The target is a zinc finger DksA/TraR C4-type domain-containing protein from Comamonadaceae.

Target sequence: MTHPAPQDSQRWQAIKAKLLQRQEELEREISAARAEIEQDAQNSPEEPGDAAQRLEAKEVRQAELARDQAEHASIGRALARIDAGEYGQCAQCGQSISEQRLLARPESTLCINCKQEAEEHAH

Starting antibody Fv, numbered sequentially along each chain: VH: EVQLVESGGGLVQPGGSLRLSCAASGFTISSSYMHWVRQAPGKGLEWVARIRTSDGDTRYADSVKGRFTISADTSKNTAYLQMNSLRAEDTAVYYCAKNDQYGDGTDDYVWGQGTLVTVSS VL: DIQMTQSPSSLSASVGDRVTITCRASQDIYDNFLDTLAWYQQKPGKAPKLLIYWAIALQSGVPSRFSGSGSGTDFTLTISSLQPEDFATYYCQQDYSLPWTFGQGTKVEIK

Predicted structure:
């Protein structure tokens, strides 16, 4: 069996709509944050104290952008799994991800057990 | 814990063949992009080939098309690079690397330790 | 193919210095809301080690003195306070399209 039946993609239509809405929201936020960081990079500080303050603020904005980009990437891959008929399967172990987990966090790619293992190994 | 281990490198004469292996652990390669990248002694990095394991789609650098074949065996969790018609300029350390097709980026760009291939008469 | 040009090819710096390495792509490598650029550190006899992905995201376990910046075609790797263990060669890499292409490398030597 090389691909799931089309009914699987219809099963997830409400989640797909939620993911698409969140994706659009993130795309706006990412574009704005990226533009802000680019504009700040073109502005040279005139005084040493200003440079240190700008560096700290830049680090915070970049961390926020990276988190938004990670969520956006997860949503994009969740949408691809829905279109491929693979959504709802844990990417690590192949077991089903609960519908409650997917409704609460539609971008999830791991079941609760594999998510806990990944968090224990993340450093 | 995600690891890639290359093997199969060695000394081979020009025109010879060699098969490299990339054994994966800590993840299944069933939905991965598996890459080979090489580095000639004292030189930079050159991409060689990629397989998308979900459907078997392959891509090759022009320098190796027709001579090298990338493949994967998901039951052994291993990717391979079959190298035929080897030339002196193929001498390099060969690394495998991976990205996930459906991951969130946290386990992307994982590289193995490399295996040395020397093509010399 | 997308050419990646690093500058400088080599540099010497003292412990504690701020080091900046630049990478220029021959075309815009922004795709799907990501700048598709990675930075690697490579020490002699070792495999490349990922430092930064998506131009700005710090890889887990990498010291916070490493940071990436830039967008589109122009990217920068910064080491805010150079340490003795940071002597290595650094590579940028684009993942916008195949083939992956890498900068020629920047060798950082500690005085």
């Amino acid at each position: 069996m090389t691909h799931p039946a089309p009914q699987d993609s219809q099963r997830w239509q409400a989640i797909k709509a939620k993911l698409l809405q969140r994706q659009e929201e993130l795309e706006r936020e990412i574009s704005a944050a990226r533009a802000e960081i680019e504009q700040d990079a073109q502005n040279s500080p005139e005084e040493p104290g200003d440079a240190a303050q700008r560096l700290e603020a830049k680090e915070v904005r970049q961390a926020e952008l990276a988190r938004d980009q990670a969520e956006h990437a997860s949503i994009g891959r969740a949408l691809a799994r829905i279109d491929a008929g693979e959504y709802g399967q844990c990417a690590q172990c192949g077991q089903s991800i609960s519908e409650q987990r997917l409704l609460a966090r539609p971008e999830s790619t791991l079941c609760i057990n594999c998510k806990q293992e990944a968090e224990e190994h993340a450093h | 814990e995600v690891q890639l281990v290359e093997s199969g490198g060695g000394l081979v004469q020009p025109g010879g063949s060699l098969r490299l292996s990339c054994a994966a652990s800590g993840f299944t390669i069933s939905s991965s992009y598996m890459h080979w990248v090489r580095q000639a002694p004292g030189k930079g990095l050159e991409w060689v080939a990629r397989i998308r394991t979900s459907d078997g789609d392959t891509r090759y650098a022009d320098s190796v098309k027709g001579r090298f074949t990338i493949s994967a065996d998901t039951s052994k969790n291993t990717a391979y690079l079959q190298m035929n018609s080897l030339r002196a300029e193929d001498t390099a350390v060969y690394y495998c690397a991976k990205n996930d097709q459906y991951g969130d980026g946290t386990d992307d760009y994982v590289w193995g330790q490399g295996t040395l291939v020397t093509v010399s008469s | 193919d997308i050419q990646m040009t690093q500058s400088p090819s080599s540099l010497s710096a003292s412990v504690g210095d701020r080091v900046t390495i630049t990478c220029r792509a021959s075309q815009d490598i922004y795709d799907n809301f990501l700048d598709t650029l990675a930075w690697y550190q490579q020490k002699p006899g070792k495999a490349p080690k990922l430092l930064i992905y998506w131009a700005i995201a710090l890889q887990s376990g990498v010291p916070s003195r490493f940071s990436g910046s830039g967008s589109g075609t122009d990217f920068t790797l910064t080491i805010s306070s150079l340490q003795p263990e940071d002597f290595a060669t650094y590579y940028c890499q684009q993942d916008y399209s195949l083939p992956w292409t890498f900068g020629q490398g920047t060798k950082v030597e500690i005085k």

Nothing here comes from a binding experiment; every structure and effect is a prediction.

The first variant is light-chain Y30->E + S60->L. Y30, in CDR-L1, lies against target R34, while S60, in CDR-L2, has no steady contact. For this pair, the model expects binding to fall sharply. It finds no reliable pose, so the new contacts are unknown. Glutamate might seem a natural partner for arginine, but it may be a poor replacement for the flat ring that supports R34.

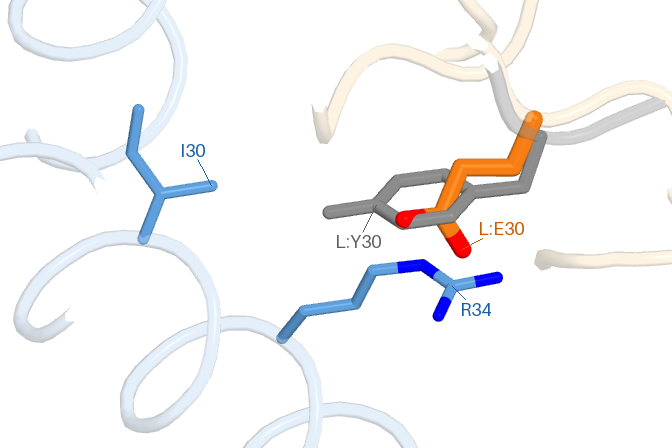
Light-chain Y30->E is shown near target I30 and R34, with the old side chain gray, the new one orange and target residues blue. Each close-up shows one of several predicted models, with close polar atoms joined by dashes; the text goes by what most predictions agree on, which may be fewer bonds.

Next comes heavy-chain Y102->F + D104->N, both in CDR-H3. Y102 rests on target A80 and R81 and hydrogen-bonds to R81 through its backbone; D104 only grazes S74 and R77. In the model, this combination appears to impair binding severely, and the antibody's placement becomes uncertain. Both substitutions preserve shape, so the lost hydroxyl or the lost charge could be responsible.

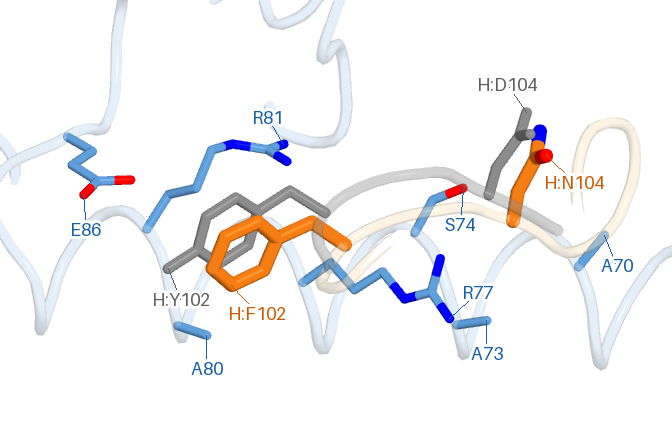
Heavy-chain Y102->F + D104->N is shown with target residues including R77, A80, R81 and E86.

Heavy-chain Y102->S + light-chain Y30->F + F33->Y alters three aromatic residues. Besides Y102 and Y30, it involves F33 in CDR-L1, which nestles against target E27, I30 and H72 and makes a backbone hydrogen bond to Q69. Against the parent sequence, it is predicted to be a much poorer binder. No dependable pose emerges. Removing the Y102 ring is the most drastic change, though the two hydroxyl changes may also matter.

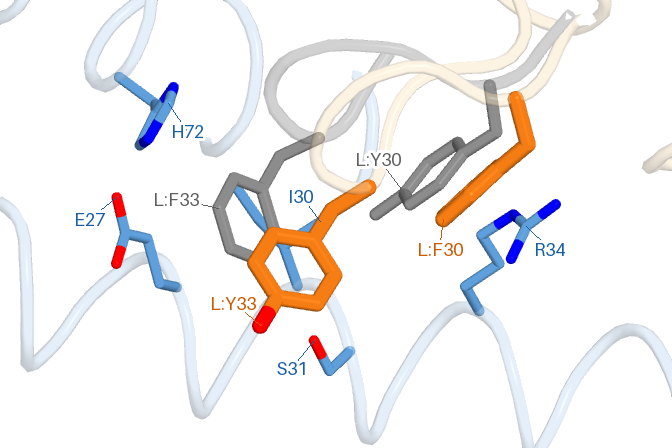
Light-chain F33->Y + Y30->F is shown among target E27, I30, R34 and H72.

Light-chain L34->F + S60->D replaces a CDR-L1 leucine that leans on target Q69, along with the noncontacting serine. The model expects binding to fall, and cannot place the variant with confidence. A rigid phenyl ring may not fit the space leucine occupies, although the added charge at position 60 cannot be excluded.

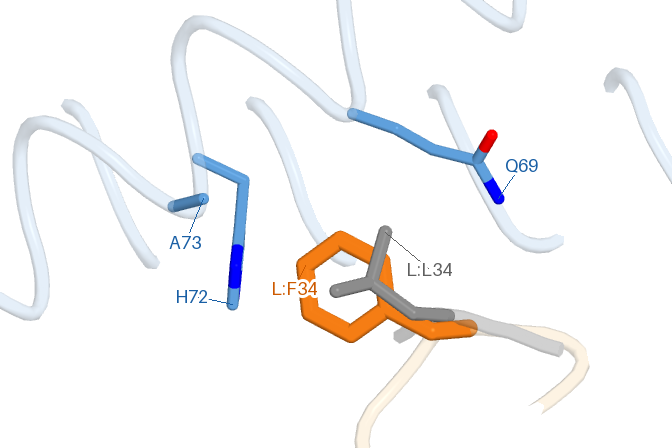
Light-chain L34->F is shown beside target Q69, H72 and A73.

Heavy-chain Q101->D + Y102->S + D104->Q changes three CDR-H3 residues. Q101 and D104 merely brush the target around R77, whereas Y102 covers A80 and R81. Modeled together, the substitutions appear to impair binding greatly, leaving no well-defined complex. Serine cannot cover the surface that tyrosine does, and moving an acidic group along the loop apparently fails to compensate.

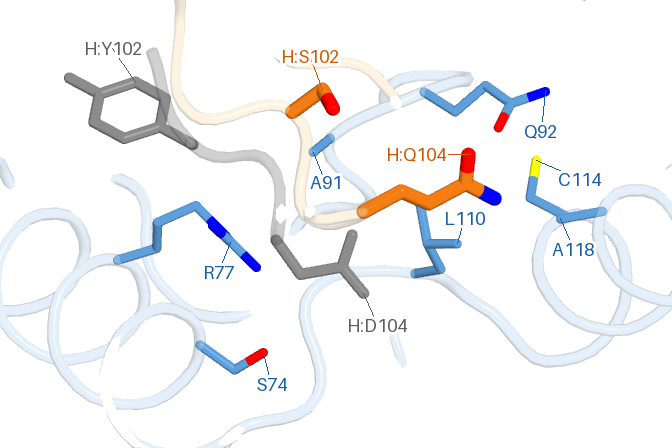
Heavy-chain Y102->S + D104->Q is shown with target residues including S74, R77, A91 and Q92.

Another variant is heavy-chain Q101->W + light-chain W54->G + A57->W. In CDR-L2, W54 spreads across target Q69, A70 and A73, and A57 just reaches A66; Q101 sits at the edge of R77. This set is predicted to make a far poorer binder than the parent sequence. Its contacts are unresolved. Small alanines leave a flat patch on a helix that suits a broad ring, and tryptophans added elsewhere probably cannot replace the one removed.

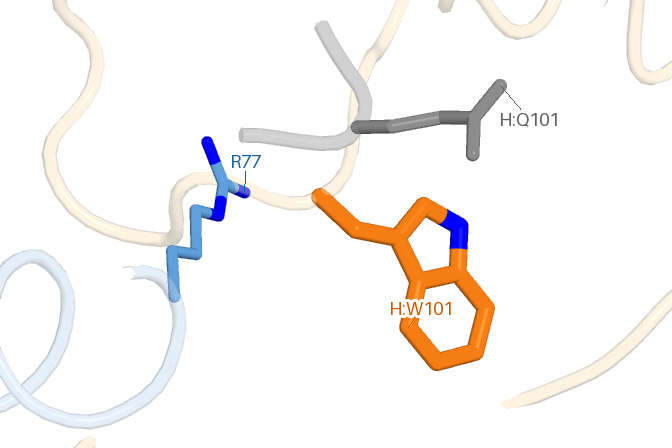
Heavy-chain Q101->W is shown next to target R77.

Heavy-chain Q101->I + D108->F puts hydrophobic residues at two CDR-H3 positions. Q101 makes slight contact with target R77, and D108 forms a salt bridge with it. Here the model expects binding to drop. With no trustworthy pose, one can only suggest that two nonpolar side chains suit this charged neighborhood poorly or reshape the loop.

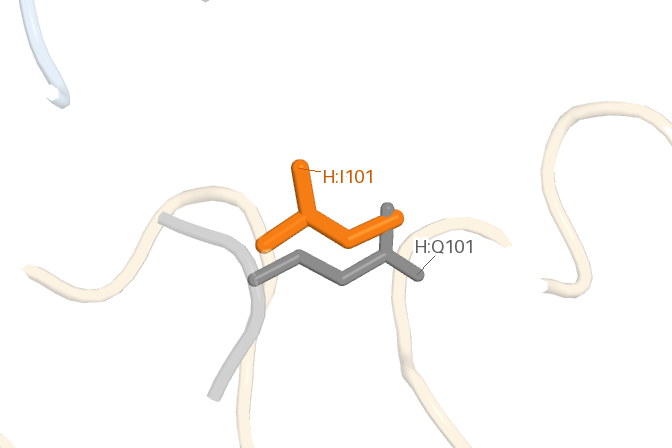
Heavy-chain Q101->I is shown, with no target residue close enough to be drawn.

Heavy-chain G105->N + light-chain F33->Q replaces a CDR-H3 glycine that skims target R77 and the ring that sits against E27, I30 and H72. The modeled pair appears to weaken binding substantially, and no settled arrangement is found. Glutamine offers much less nonpolar surface to I30 and H72, and losing glycine may also restrict the loop's backbone.

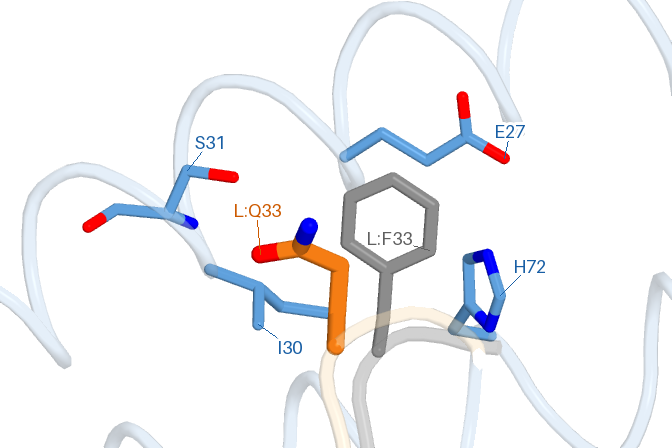
Light-chain F33->Q is shown with target E27, I30, S31 and H72.

Heavy-chain D108->G + light-chain Y30->N affects the partners of two target arginines: D108 pairs with R77, and Y30 lies along R34. Relative to the parent sequence, the prediction is a much poorer binder, without a credible pose. Asparagine, like glutamate earlier, lacks a ring for R34 to rest on, while glycine removes a charge and may loosen CDR-H3.

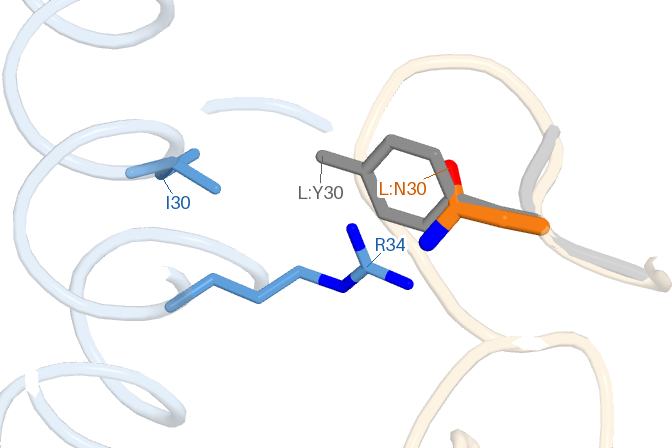
Light-chain Y30->N is shown near target I30 and R34.

Heavy-chain Y102->W + light-chain W54->Q + A57->L changes the ring on target A80 and R81, the ring on Q69, A70 and A73, and the alanine near A66. The model expects binding to fall steeply and leaves the interface undetermined. Glutamine probably cannot fill the space W54 vacates, and the larger residues at 102 and 57 may crowd the target.

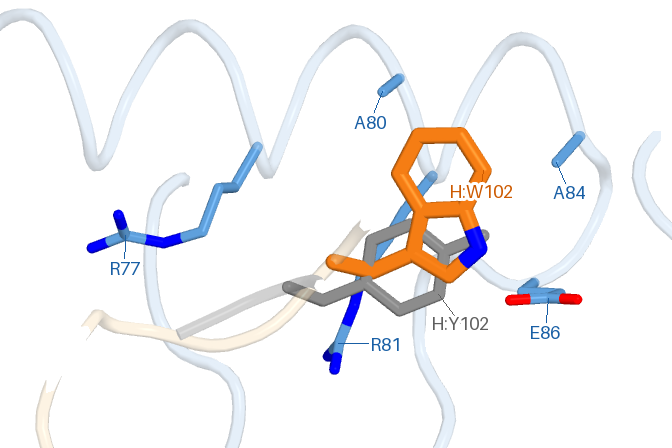
Heavy-chain Y102->W is shown among target R77, A80, R81, A84 and E86.

In heavy-chain G103->D + light-chain I56->H, the CDR-H3 glycine has a backbone hydrogen bond to target R77, and the CDR-L2 isoleucine contacts Q62 and L65. When modeled, this variant appears to impair binding badly. Its position on the target is unclear. Aspartate could disturb a turn that depends on glycine, and polar histidine is probably a worse match for L65.

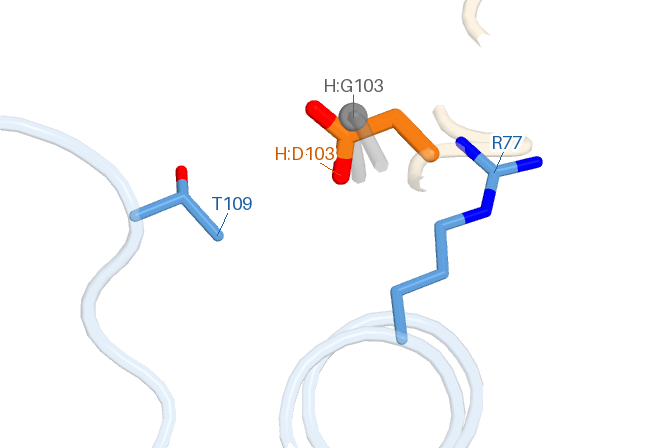
Heavy-chain G103->D is shown with target R77 and T109.

Light-chain F33->H + W54->R + I56->Q replaces three hydrophobic residues, which together cover target E27, I30, Q62, L65, Q69, A70, A73 and H72. It is predicted to bind far more weakly than the parent sequence, and no convincing complex forms in the model. All three replacements are more polar, suggesting that this helical surface favors nonpolar packing despite its many polar residues.

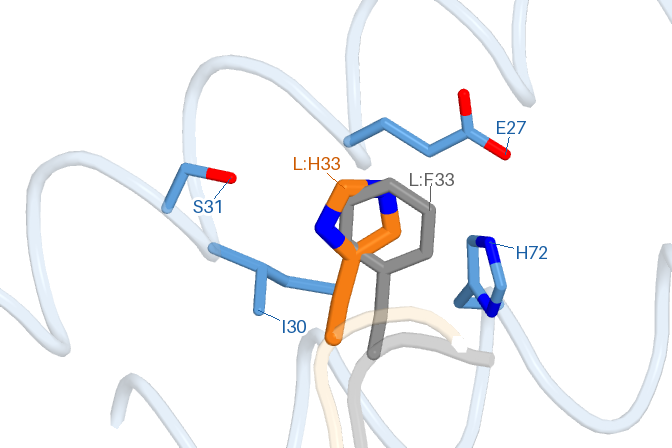
Light-chain F33->H is shown against target E27, I30, S31 and H72.

Heavy-chain D104->N + light-chain D35->T + A57->V neutralizes two aspartates and enlarges an alanine. D35, in CDR-L1, forms a salt bridge with target R34; D104 lightly touches S74 and R77, and A57 does the same with A66. The model expects a large fall in binding and gives no firm pose. Losing the R34 salt bridge is a plausible cause, though the other substitutions may contribute.

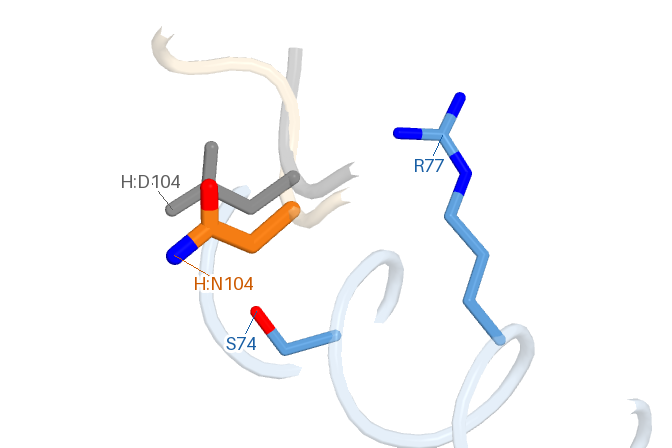
Heavy-chain D104->N is shown beside target S74 and R77.

Heavy-chain I29->L + D104->P + D107->E involves residues with little direct contact. I29 in CDR-H1 and D107 in CDR-H3 have no steady target partner, and D104 is at the fringe of S74 and R77. This modeled variant appears to enhance binding, and it becomes the parent sequence. None of the new residues makes a steady contact in this comparison, but their neighbors shift. Heavy-chain Y102 trades packing on R81 for packing on R77, while G103 loses its hydrogen bond and D108 its salt bridge to R77. The contacts alone do not explain the gain. Proline may hold the loop in a useful shape, as asparagine and glutamine would not, but its effect is not isolated.

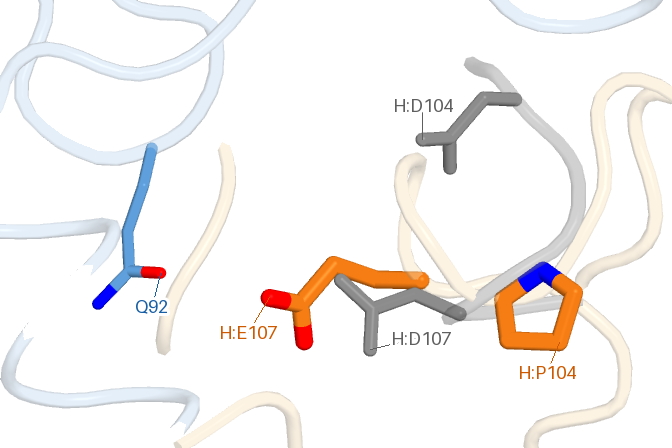
Heavy-chain D104->P + D107->E is shown with target Q92.

Light-chain T36->R + A57->S changes a CDR-L1 threonine with no steady contact and the alanine bordering target A66. Against the new parent sequence, it is predicted to be a better binder, and both substitutions are carried forward. R36 finds no regular partner and S57 still only grazes A66, but light-chain I56 now packs against A66 too. Serine may be small enough to let CDR-L2 settle closer, unlike the tryptophan, leucine and valine tried there. An indirect effect of R36 is also possible.

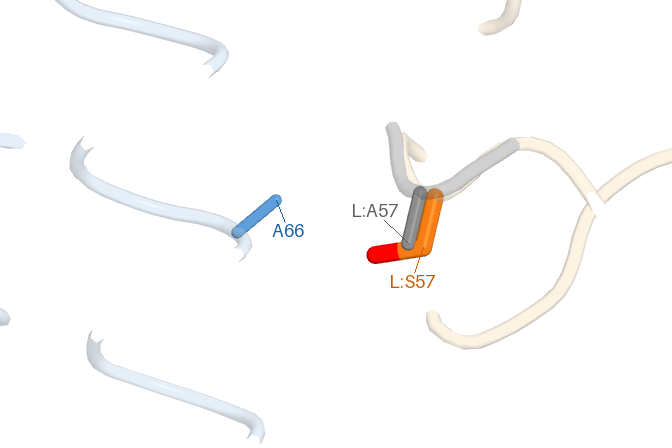
Light-chain A57->S is shown next to target A66.

Heavy-chain F27->I + D100->S replaces a CDR-H1 ring that brushes target A91 and Q92, and a CDR-H3 aspartate that, in the current parent sequence, lies against R77 and forms salt bridges with both R77 and R81. For this variant, the model expects binding to fall sharply. No reliable pose remains. Serine cannot balance the two arginines, which is a likely reason, though losing F27 could also unsettle CDR-H1.

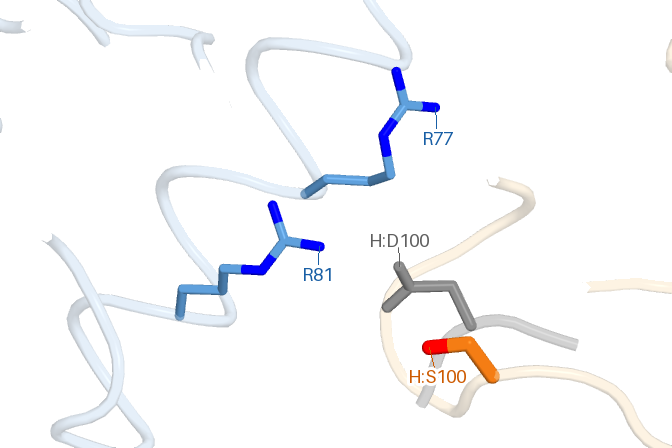
Heavy-chain D100->S is shown with target R77 and R81.

The best design therefore carries heavy-chain I29->L + D104->P + D107->E and light-chain T36->R + A57->S. It is predicted to bind far better than the starting antibody, with moderate confidence in the modeled interface.

Final sequence: VH: EVQLVESGGGLVQPGGSLRLSCAASGFTLSSSYMHWVRQAPGKGLEWVARIRTSDGDTRYADSVKGRFTISADTSKNTAYLQMNSLRAEDTAVYYCAKNDQYGPGTEDYVWGQGTLVTVSS VL: DIQMTQSPSSLSASVGDRVTITCRASQDIYDNFLDRLAWYQQKPGKAPKLLIYWAISLQSGVPSRFSGSGSGTDFTLTISSLQPEDFATYYCQQDYSLPWTFGQGTKVEIK

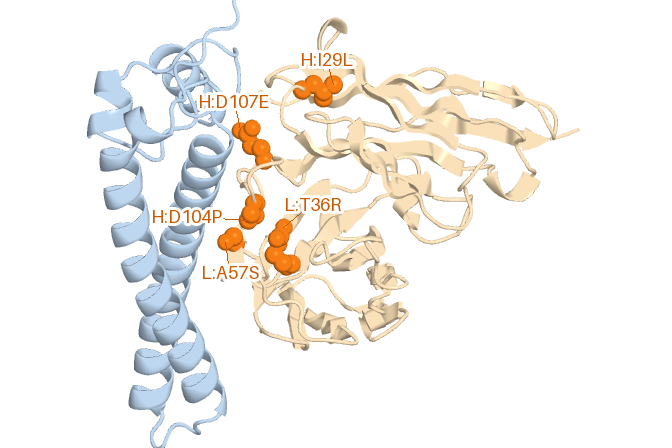
The final complex is shown with the target pale blue, the antibody pale orange and the substituted side chains as orange spheres.

The predictions favor a heavy chain that meets target R77 and R81 with both an acid and a ring. In the model of the final design, D100 bridges the two arginines, while Y102 lies across R77, A80, R81 and A84 and hydrogen-bonds to E86, a role that suits tyrosine's hydroxyl. The P104 backbone also bonds to R77. Heavy-chain S31 adds a hydrogen bond to E86, and T28 a backbone bond to A91, though neither position is varied here.

On the light chain, the predictions favor the same pairing at target R34, with aromatic Y30 and acidic D35. The neighboring helical surface calls for hydrophobic side chains: F33 on E27, I30 and H72, L34 on Q69, W54 on Q69, A70 and A73, and I56 on Q62, L65 and A66. Backbone hydrogen bonds from F33 to Q69 and from framework G68 to Q62 complete this side.

Because every variant combines substitutions, these preferences are inferences. They argue against shrinking the main packing residues or making them polar, neutralizing heavy-chain D100 or light-chain D35, and adding bulk at light-chain position 57. Even swaps between aromatic residues appear only in variants predicted to bind worse. The predicted gains come from keeping the central contact residues and adjusting the loop positions around them.